Scientist: Our target is a DUF721 domain-containing protein from a Saprospiraceae bacterium, and the binder is a 91-residue minibinder.

Target sequence: MRKSNDQTLKDVLKEFVEQKKFKTRLSAKKLEALWHELFGALAGQYTEKVVYYNEIMTVHLSSSSLRKELMLNKPLILTQLNSRLKDQQVRDIEFR
Starting binder sequence: MSKKEKKKEEEEEIEKMMALTRAAMMQAMRSIRNVKKLYREFKENKDKYSKEERKLLEEFLKYLYIAAEMRLLFAEILMRVLKREKERLKQ

In silico complex, binder last:
């Protein structure tokens, strides 16, 4: 049982290392995947599209109230999003 | 569709989304608990890992923890939004 947990963590570590080796350019598609990773499938219900231009990530949402509330949390969201990015940083995030 | 029928459909959709949001909140809280447990097990068994493996595993477990916390935050925000929308429909 404890060996099973050790093996699971080592297997997860392998997957994480392989993921980090793969270098991709920052794109709208990569940022959309990260958005859904951070906020889960529920965010998918309200996310219409993600656009990336001039280092600004724009998340289009179907709820104006949700946009307003997410804007109040923008510094935290931006910080956590950028913590997952190594050399490529998003300068700002907009909710539309 | 009549105004009454449209309003009823909106209320039903809001209630559906509130239920999904509650489930997501519970799942996020479970994930937070599970990541904390994994972190304790990692710390208790640090000697089983090389220095490089420990560094990467700490980074990964922090990564999982932040994701779970952000999902909880989103669900909390969405629940607040849905409750306001439900109140508006009562007027």
């Amino acid at each position: 049982m404890r060996k099973s947990n050790d093996q699971t963590l080592k297997d997860v570590l392998k997957e994480f290392v392989e993921q980090k080796k793969f270098k991709t350019r920052l794109s709208a598609k990569k940022l959309e995947a990260l958005w859904h990773e951070l906020f889960g499938a529920l965010a998918g219900q309200y996310t219409e599209k993600v656009v990336y231009y001039n280092e600004i990530m724009t998340v289009h949402l179907s709820s104006s109230s949700l946009r307003k509330e997410l804007m109040l949390n923008k510094p935290l969201i931006l910080t956590q999003l950028n913590s997952r990015l190594k050399d490529q940083q998003v300068r700002d995030i907009e909710f539309r | 569709m009549s105004k009454k029928e449209k309003k009823k459909e909106e209320e039903e959709e809001i209630e559906k989304m509130m239920a999904l949001t509650r489930a997501a909140m519970m799942q996020a809280m479970r994930s937070i608990r599970n990541v904390k447990k994994l972190y304790r097990e990692f710390k208790e068994n640090k000697d089983k890992y090389s220095k490089e493996e420990r560094k990467l595993l700490e980074e990964f477990l922090k990564y999982l923890y932040i994701a779970a916390e952000m999902r909880l935050l989103f669900a909390e925000i969405l629940m607040r939004v849905l409750k306001r929308e439900k109140e508006r429909l009562k007027q």

How does the starting design sit on the target?

Colleague: It lays two helices against the target, and the second does most of the work. At the centre, the binder's Phe74 sits among the target's Phe39, Leu42, Ala43, Leu66 and Leu70. Its neighbours Met70 and Leu78 extend that greasy patch, Met70 towards the target's Leu76 and Ile77, Leu78 towards Leu42 and Tyr46. Further along, the binder's Phe60 packs against Val12 and Phe16. Polar contacts ring this core: Glu59 pairs with the target's Lys20, Tyr63 and Arg71 bond to Glu37, and Arg80 and Arg84 pair with Glu69. The first helix adds Met17, Thr21 and Ala24 near the target's Leu42, Gln45 and Tyr46.

All of this is computed: the structures are models, and each verdict on binding is a model's estimate that no experiment has checked.

Scientist: Start with the second helix. Relative to the starting design, our first reference, would Y63H together with R71F be expected to raise or lower binding?

Colleague: Lower it, most likely, and by a lot. The reference stays. Tyr63 bonds to and packs on the target's Glu37 and Arg84, while Arg71 bonds to the backbone of Glu37 and lies on Phe39 and Gly40. The model finds no trustworthy placement for the mutant, so there are no new contacts to read. One plausible reason is that Phe71 cannot supply the hydrogen bond Arg71 makes, but the pair alone doesn't say which change is to blame.

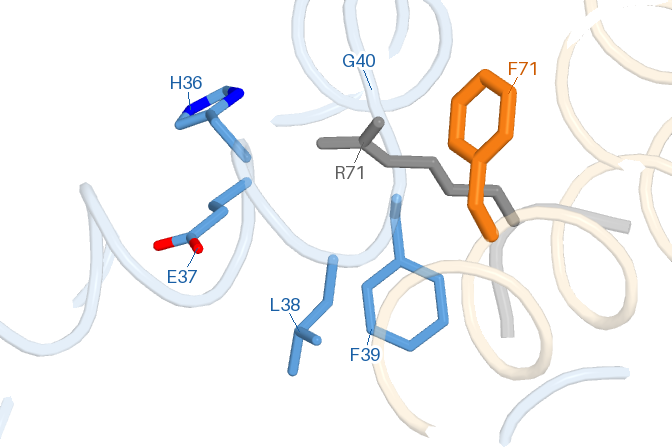
Close-up of R71F with the target's His36, Glu37, Leu38, Phe39 and Gly40; the old side chain is gray, the new one orange and the target's residues blue. Here and below, any dashes link polar atoms that lie close in one sampled model; the description keeps to bonds found in a majority of the models.

Scientist: Should I expect Y63H with I66T to leave binding to the target intact, or change it?

Colleague: Leave it about intact, by the prediction, so the reference is unchanged. His63 keeps hydrogen bonds to the target's Glu37 and Arg84, though it no longer packs on Glu37. Ile66 rests on the target's Gln80; Thr66 still does, and adds a hydrogen bond to Arg84. Both new side chains are polar enough to suit this charged edge, which may be why little is lost. It also shifts suspicion for the previous mutant towards R71F.

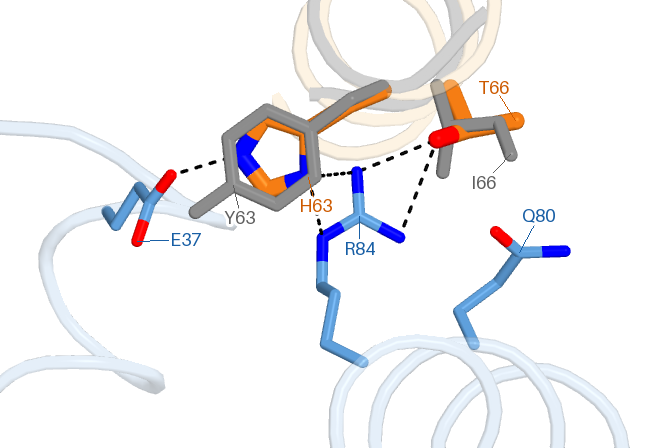
Close-up of Y63H and I66T with the target's Glu37, Gln80 and Arg84.

Scientist: If you tried L78H in the binder, what outcome for binding would you anticipate?

Colleague: A steep decline, according to the model, and the reference holds. Leu78 packs on the target's Leu42 and Tyr46. With His78 the model loses confidence in the whole pose, so the new contacts are unknown. Histidine is more polar than leucine, which may suit a greasy spot less well.

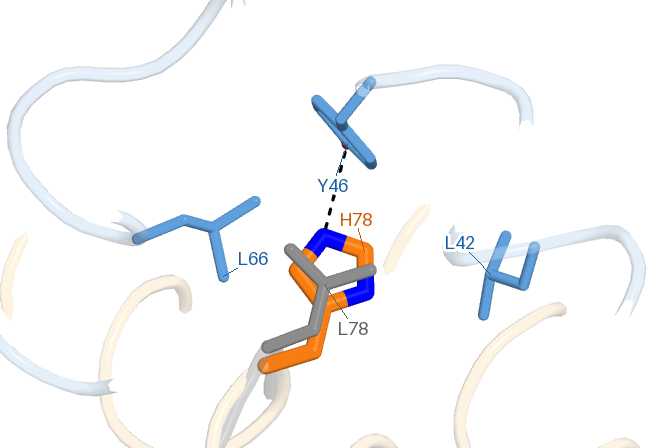
Close-up of L78H with the target's Leu42, Tyr46 and Leu66.

Scientist: Next door, would I77L be expected to raise or lower binding relative to the reference?

Colleague: Raise it, most likely, so I77L is carried forward into a new reference. The contacts explain little. Ile77 and Leu77 both pack on the target's Glu69, and the only other difference is that the binder's Val81 now touches Leu66 instead of Glu69. The two side chains are equally greasy and differ only in shape, so shape is the natural suspect.

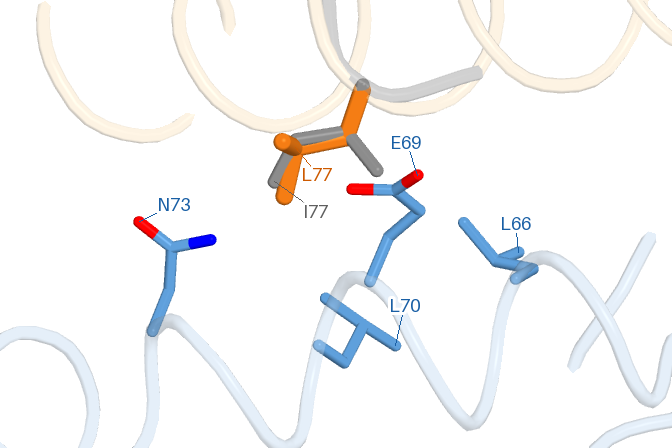
Close-up of I77L with the target's Leu66, Glu69, Leu70 and Asn73.

Scientist: Should I expect K48M, Y49A and M70L, made together, to leave binding intact, or change it?

Colleague: Change it, for the worse, in the model's estimate; the I77L design remains the reference. In that reference Lys48 only grazes the target's Asp6 and Lys10, and Met48 packs on Leu9 instead. Tyr49 packs on Lys10, a contact Ala49 gives up. Leu70 keeps Phe39, Leu76 and Gln80 but loses Met70's touch on Leu38. The binder also shifts on the target, and the salt bridge from its Glu59 to Lys20 disappears. Losing that charge pairing could contribute, but three changes at once leave the cause open.

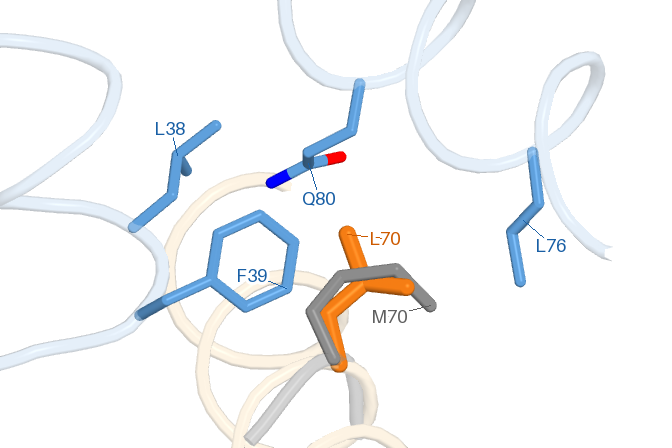
Close-up of M70L with the target's Leu38, Phe39, Leu76 and Gln80.

Scientist: If you tried L57M, F60W and E85K as a set, what would you anticipate for binding?

Colleague: Essentially no change is predicted, and the reference stays put. Met57 keeps Leu57's contact with the target's Leu9 and adds Leu13. Trp60 packs on Val12 and Phe16 just as Phe60 does, one aromatic ring system standing in for another. Glu85 only grazes Ser63, and Lys85 touches nothing steadily. With the greasy contacts kept, a level result seems reasonable.

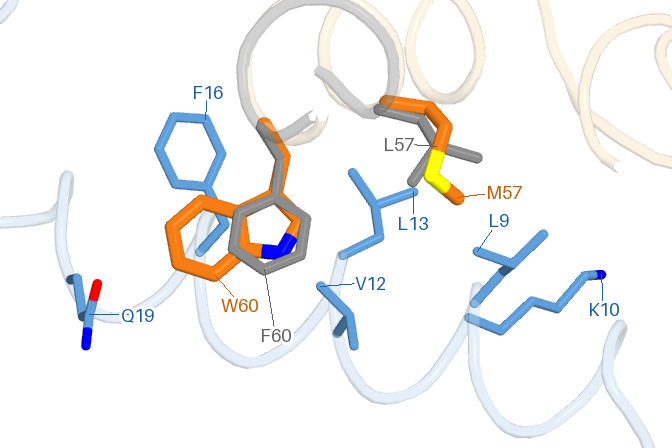
Close-up of F60W and L57M with the target's Leu9, Lys10, Val12, Leu13, Phe16 and Gln19.

Scientist: Back to position 78. Would L78M be expected to raise or lower binding relative to the reference?

Colleague: Lower it, most likely, and severely, so Leu78 stays. It packs on the target's Leu42 and Tyr46 as before, and again the model offers no reliable pose for the mutant. Methionine is greasy too, so lost polarity match can't be the reason. Its longer, more flexible chain may fit less well, but there are no contacts to confirm that.

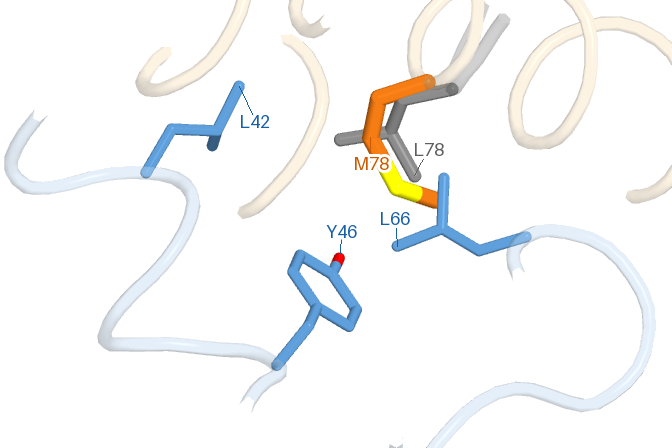
Close-up of L78M with the target's Leu42, Tyr46 and Leu66.

Scientist: Should I expect L38M, E44S and M70R together to leave binding intact, or change it?

Colleague: Change it, for much the worse, on the model's reckoning; nothing is carried forward. Leu38 packs on the target's Leu9, and Met38 loses that. Position 44 has no steady contact either way. Met70 packs on Leu38, Phe39, Leu76 and Gln80, whereas Arg70 keeps only Leu38 and Gln80, gains hydrogen bonds to Gln80 and Ser83, and sits near the target's Arg84. Two positive charges there should repel, a likely part of the loss, though the set isn't separated.

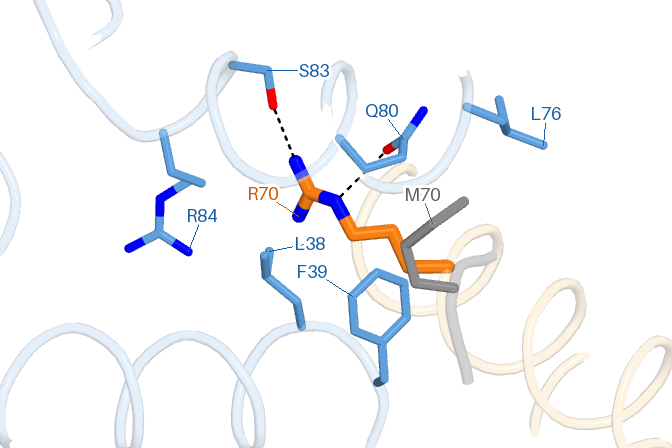
Close-up of M70R with the target's Leu38, Phe39, Leu76, Gln80, Ser83 and Arg84.

Scientist: Now the first helix. If you tried L20K with E41K, what outcome for binding would you anticipate?

Colleague: An improvement, says the prediction, and both changes join the reference. The contacts don't account for it. Leu20 has no steady contact, and Lys20 only brushes the target's Leu42 and Gln45. Glu41 gives up a hydrogen bond to Asn5, and Lys41 touches nothing steadily. Elsewhere, the binder's Leu77 now also packs on Leu70. Which lysine helps, if only one does, can't be told.

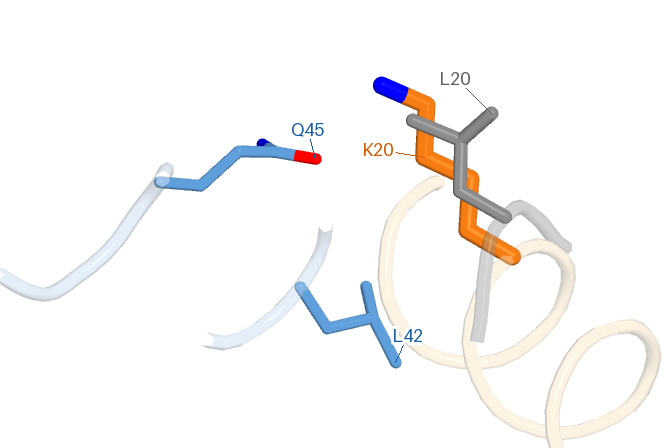
Close-up of L20K with the target's Leu42 and Gln45.

Scientist: With that new reference, would L78H be expected to raise or lower binding this time?

Colleague: Neither; the model leaves binding about where it is, and the reference keeps Leu78. His78 packs on the target's Leu42, Tyr46 and Leu66, and hydrogen-bonds to Tyr46. That bond may offset the histidine's poorer match to a greasy surface. The same change looks very damaging in the starting design, so its effect depends on the rest of the binder, and the contacts don't show why.

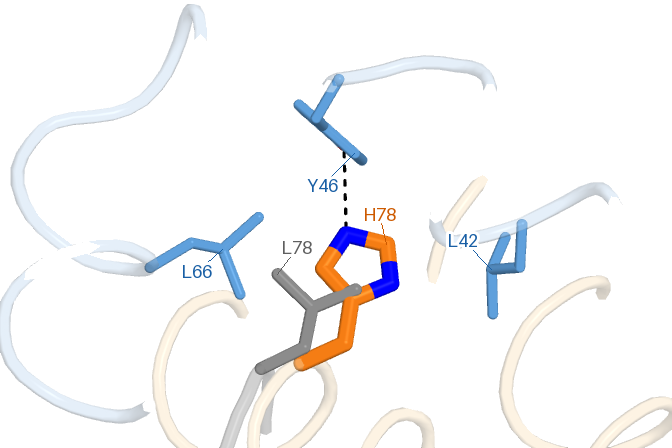
Close-up of L78H in the newer reference, with the target's Leu42, Tyr46 and Leu66.

Scientist: Should I expect L38M, M70S and R71K together to leave binding intact, or change it?

Colleague: Change it, for the better, as modelled, and all three become part of the reference. Position 38 has no steady contact before or after. Met70 packs on the target's Phe39, Leu76 and Gln80; the smaller Ser70 packs on Leu38 and Phe39. Lys71 keeps what Arg71 does, a hydrogen bond to the backbone of Glu37 and packing on Phe39 and Gly40, helped by its shared positive charge and length. The binder's Leu73 also picks up Leu76. The gain belongs to the set, not to any one member.

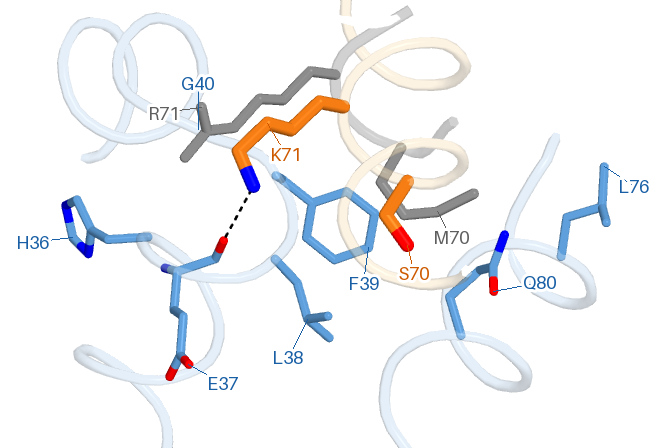
Close-up of R71K and M70S with the target's His36, Glu37, Leu38, Phe39, Gly40, Leu76 and Gln80.

Scientist: If you tried L56I, L57A and E85L, what would you anticipate for binding?

Colleague: A large decline, in the model's view, so the reference is kept. Leu56 packs on the target's Val17, Leu57 just grazes Leu13, and Glu85 hydrogen-bonds to Ser65. The mutant has no dependable pose to compare. Leu85 can't make that hydrogen bond, and Ala57 is much smaller, so either might hurt; the set doesn't say which.

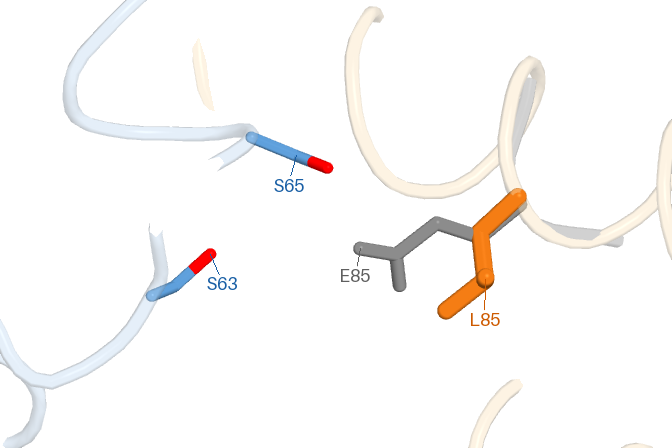
Close-up of E85L, laid onto the earlier design's pose, with the target's Ser63 and Ser65.

Scientist: Would Y63H alone be expected to raise or lower binding relative to this reference?

Colleague: Neither, most likely; binding is predicted to stay about level and Tyr63 remains. Tyr63 bonds to the target's Glu37 and packs on Glu37 and Arg84. His63 lets go of Glu37, but packs on Phe16 and Arg84 and hydrogen-bonds to Arg84. Being both aromatic and polar, histidine can plausibly trade one set of contacts for the other.

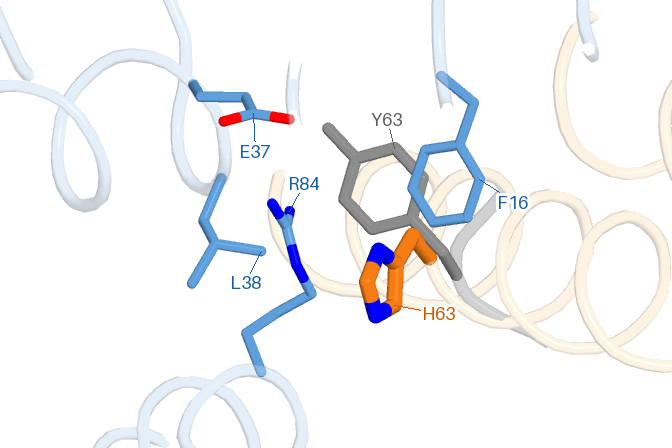
Close-up of Y63H with the target's Phe16, Glu37, Leu38 and Arg84.

Scientist: Should I expect N34R with V81Y to leave binding intact, or change it?

Colleague: Change it, and much for the worse, by the model's estimate. The reference stands. Position 34 touches nothing steadily in either version, so suspicion falls on V81Y, without proof. Val81 packs on the target's Ser65, Leu66 and Glu69. Tyr81 drops Glu69, and gains packing and a hydrogen bond at Ser63, while the binder's central Phe74 loses Leu66. The bulkier ring may disturb its neighbours.

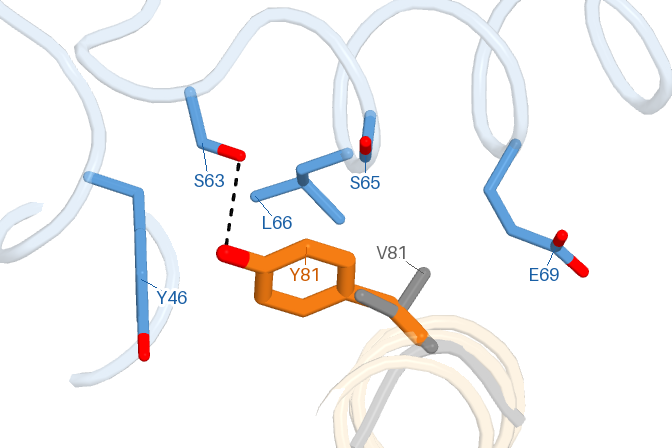
Close-up of V81Y with the target's Tyr46, Ser63, Ser65, Leu66 and Glu69.

Scientist: If you tried E59D, what outcome would you anticipate?

Colleague: Essentially no change in predicted binding, and Glu59 stays in the reference. Glu59 packs on the target's Phe16 and forms a salt bridge with Lys20. The shorter Asp59 loses the packing but keeps the salt bridge, so the preserved negative charge probably matters most.

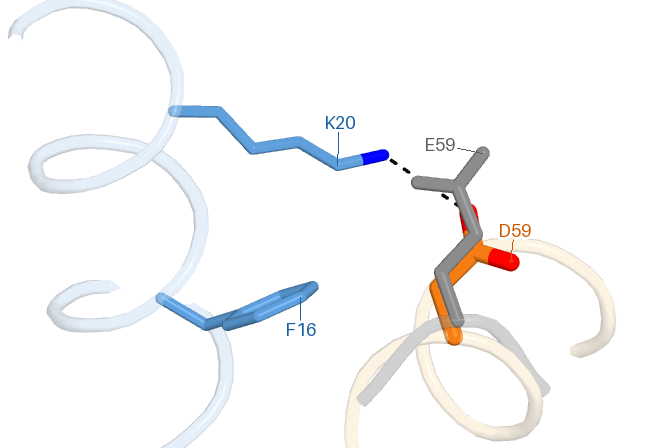
Close-up of E59D with the target's Phe16 and Lys20.

Scientist: And S50T, F60L and L78H together: would they be expected to raise or lower binding?

Colleague: Lower it, most likely, so the reference survives. Position 50 has no steady contact. Leu60 still packs on the target's Val12, Leu13 and Phe16, but without an aromatic ring. His78 keeps Leu42 and Tyr46 and bonds to Tyr46. Meanwhile the binder's Met17 loses Gln45 and Tyr46, and Leu77 loses Leu70. The missing ring is one possible reason, as L78H alone looks neutral in this binder's immediate predecessor.

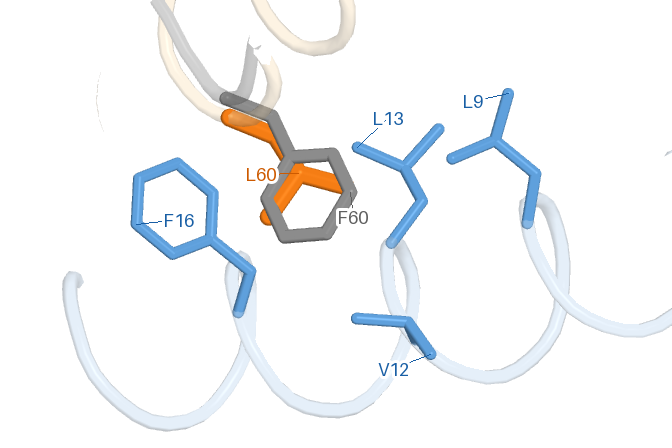
Close-up of F60L with the target's Leu9, Val12, Leu13 and Phe16.

Scientist: Which design comes out on top?

Colleague: The one that gained L38M, M70S and R71K. Counting from the start, it carries L20K, L38M, E41K, M70S, R71K and I77L, and it is predicted to bind far better than the starting design.

Final binder sequence: MSKKEKKKEEEEEIEKMMAKTRAAMMQAMRSIRNVKKMYRKFKENKDKYSKEERKLLEEFLKYLYIAAESKLLFAELLMRVLKREKERLKQ

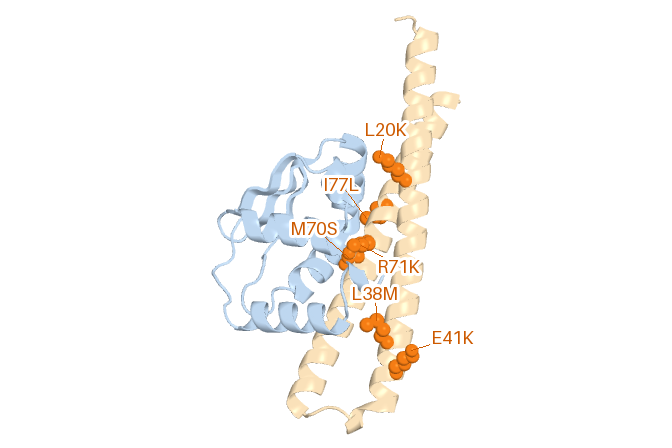
The whole final complex, with the target pale blue, the binder pale orange, and the side chains that differ from the start shown as orange spheres.

Scientist: So what does this target want from a binder?

Colleague: The predictions favor a greasy stripe along the second helix with charged and polar residues around it. Phe74 fills the centre, among the target's Phe39, Leu42, Ala43, Leu66 and Leu70; it is never varied, so its importance is read from contacts alone. Leucine is the safest choice at 78: methionine looks very damaging, and histidine ranges from harmful to neutral depending on the background. Leucine also beats isoleucine at 77. Position 60 accepts phenylalanine or, within a tolerated set, tryptophan; leucine appears only in a weaker set.

Around that stripe, charge and hydrogen bonding count. Position 59 wants a negative charge facing the target's Lys20, and either acid serves. Position 71 suits lysine or arginine, reaching the backbone of Glu37, while phenylalanine is the likely culprit in a failed pair. Tyrosine and histidine look interchangeable at 63. Arg80 and Arg84 both pair with the target's Glu69, but neither is tested by a change.

Position 70 is less certain, since it only ever changes in company: serine belongs to a favorable set, leucine and arginine to unfavorable ones. I'd avoid a positive charge there, close to the target's Arg84. I'd also keep valine at 81, where tyrosine is the main suspect in a poor pair, and be wary of altering 56, 57 and 85 all at once.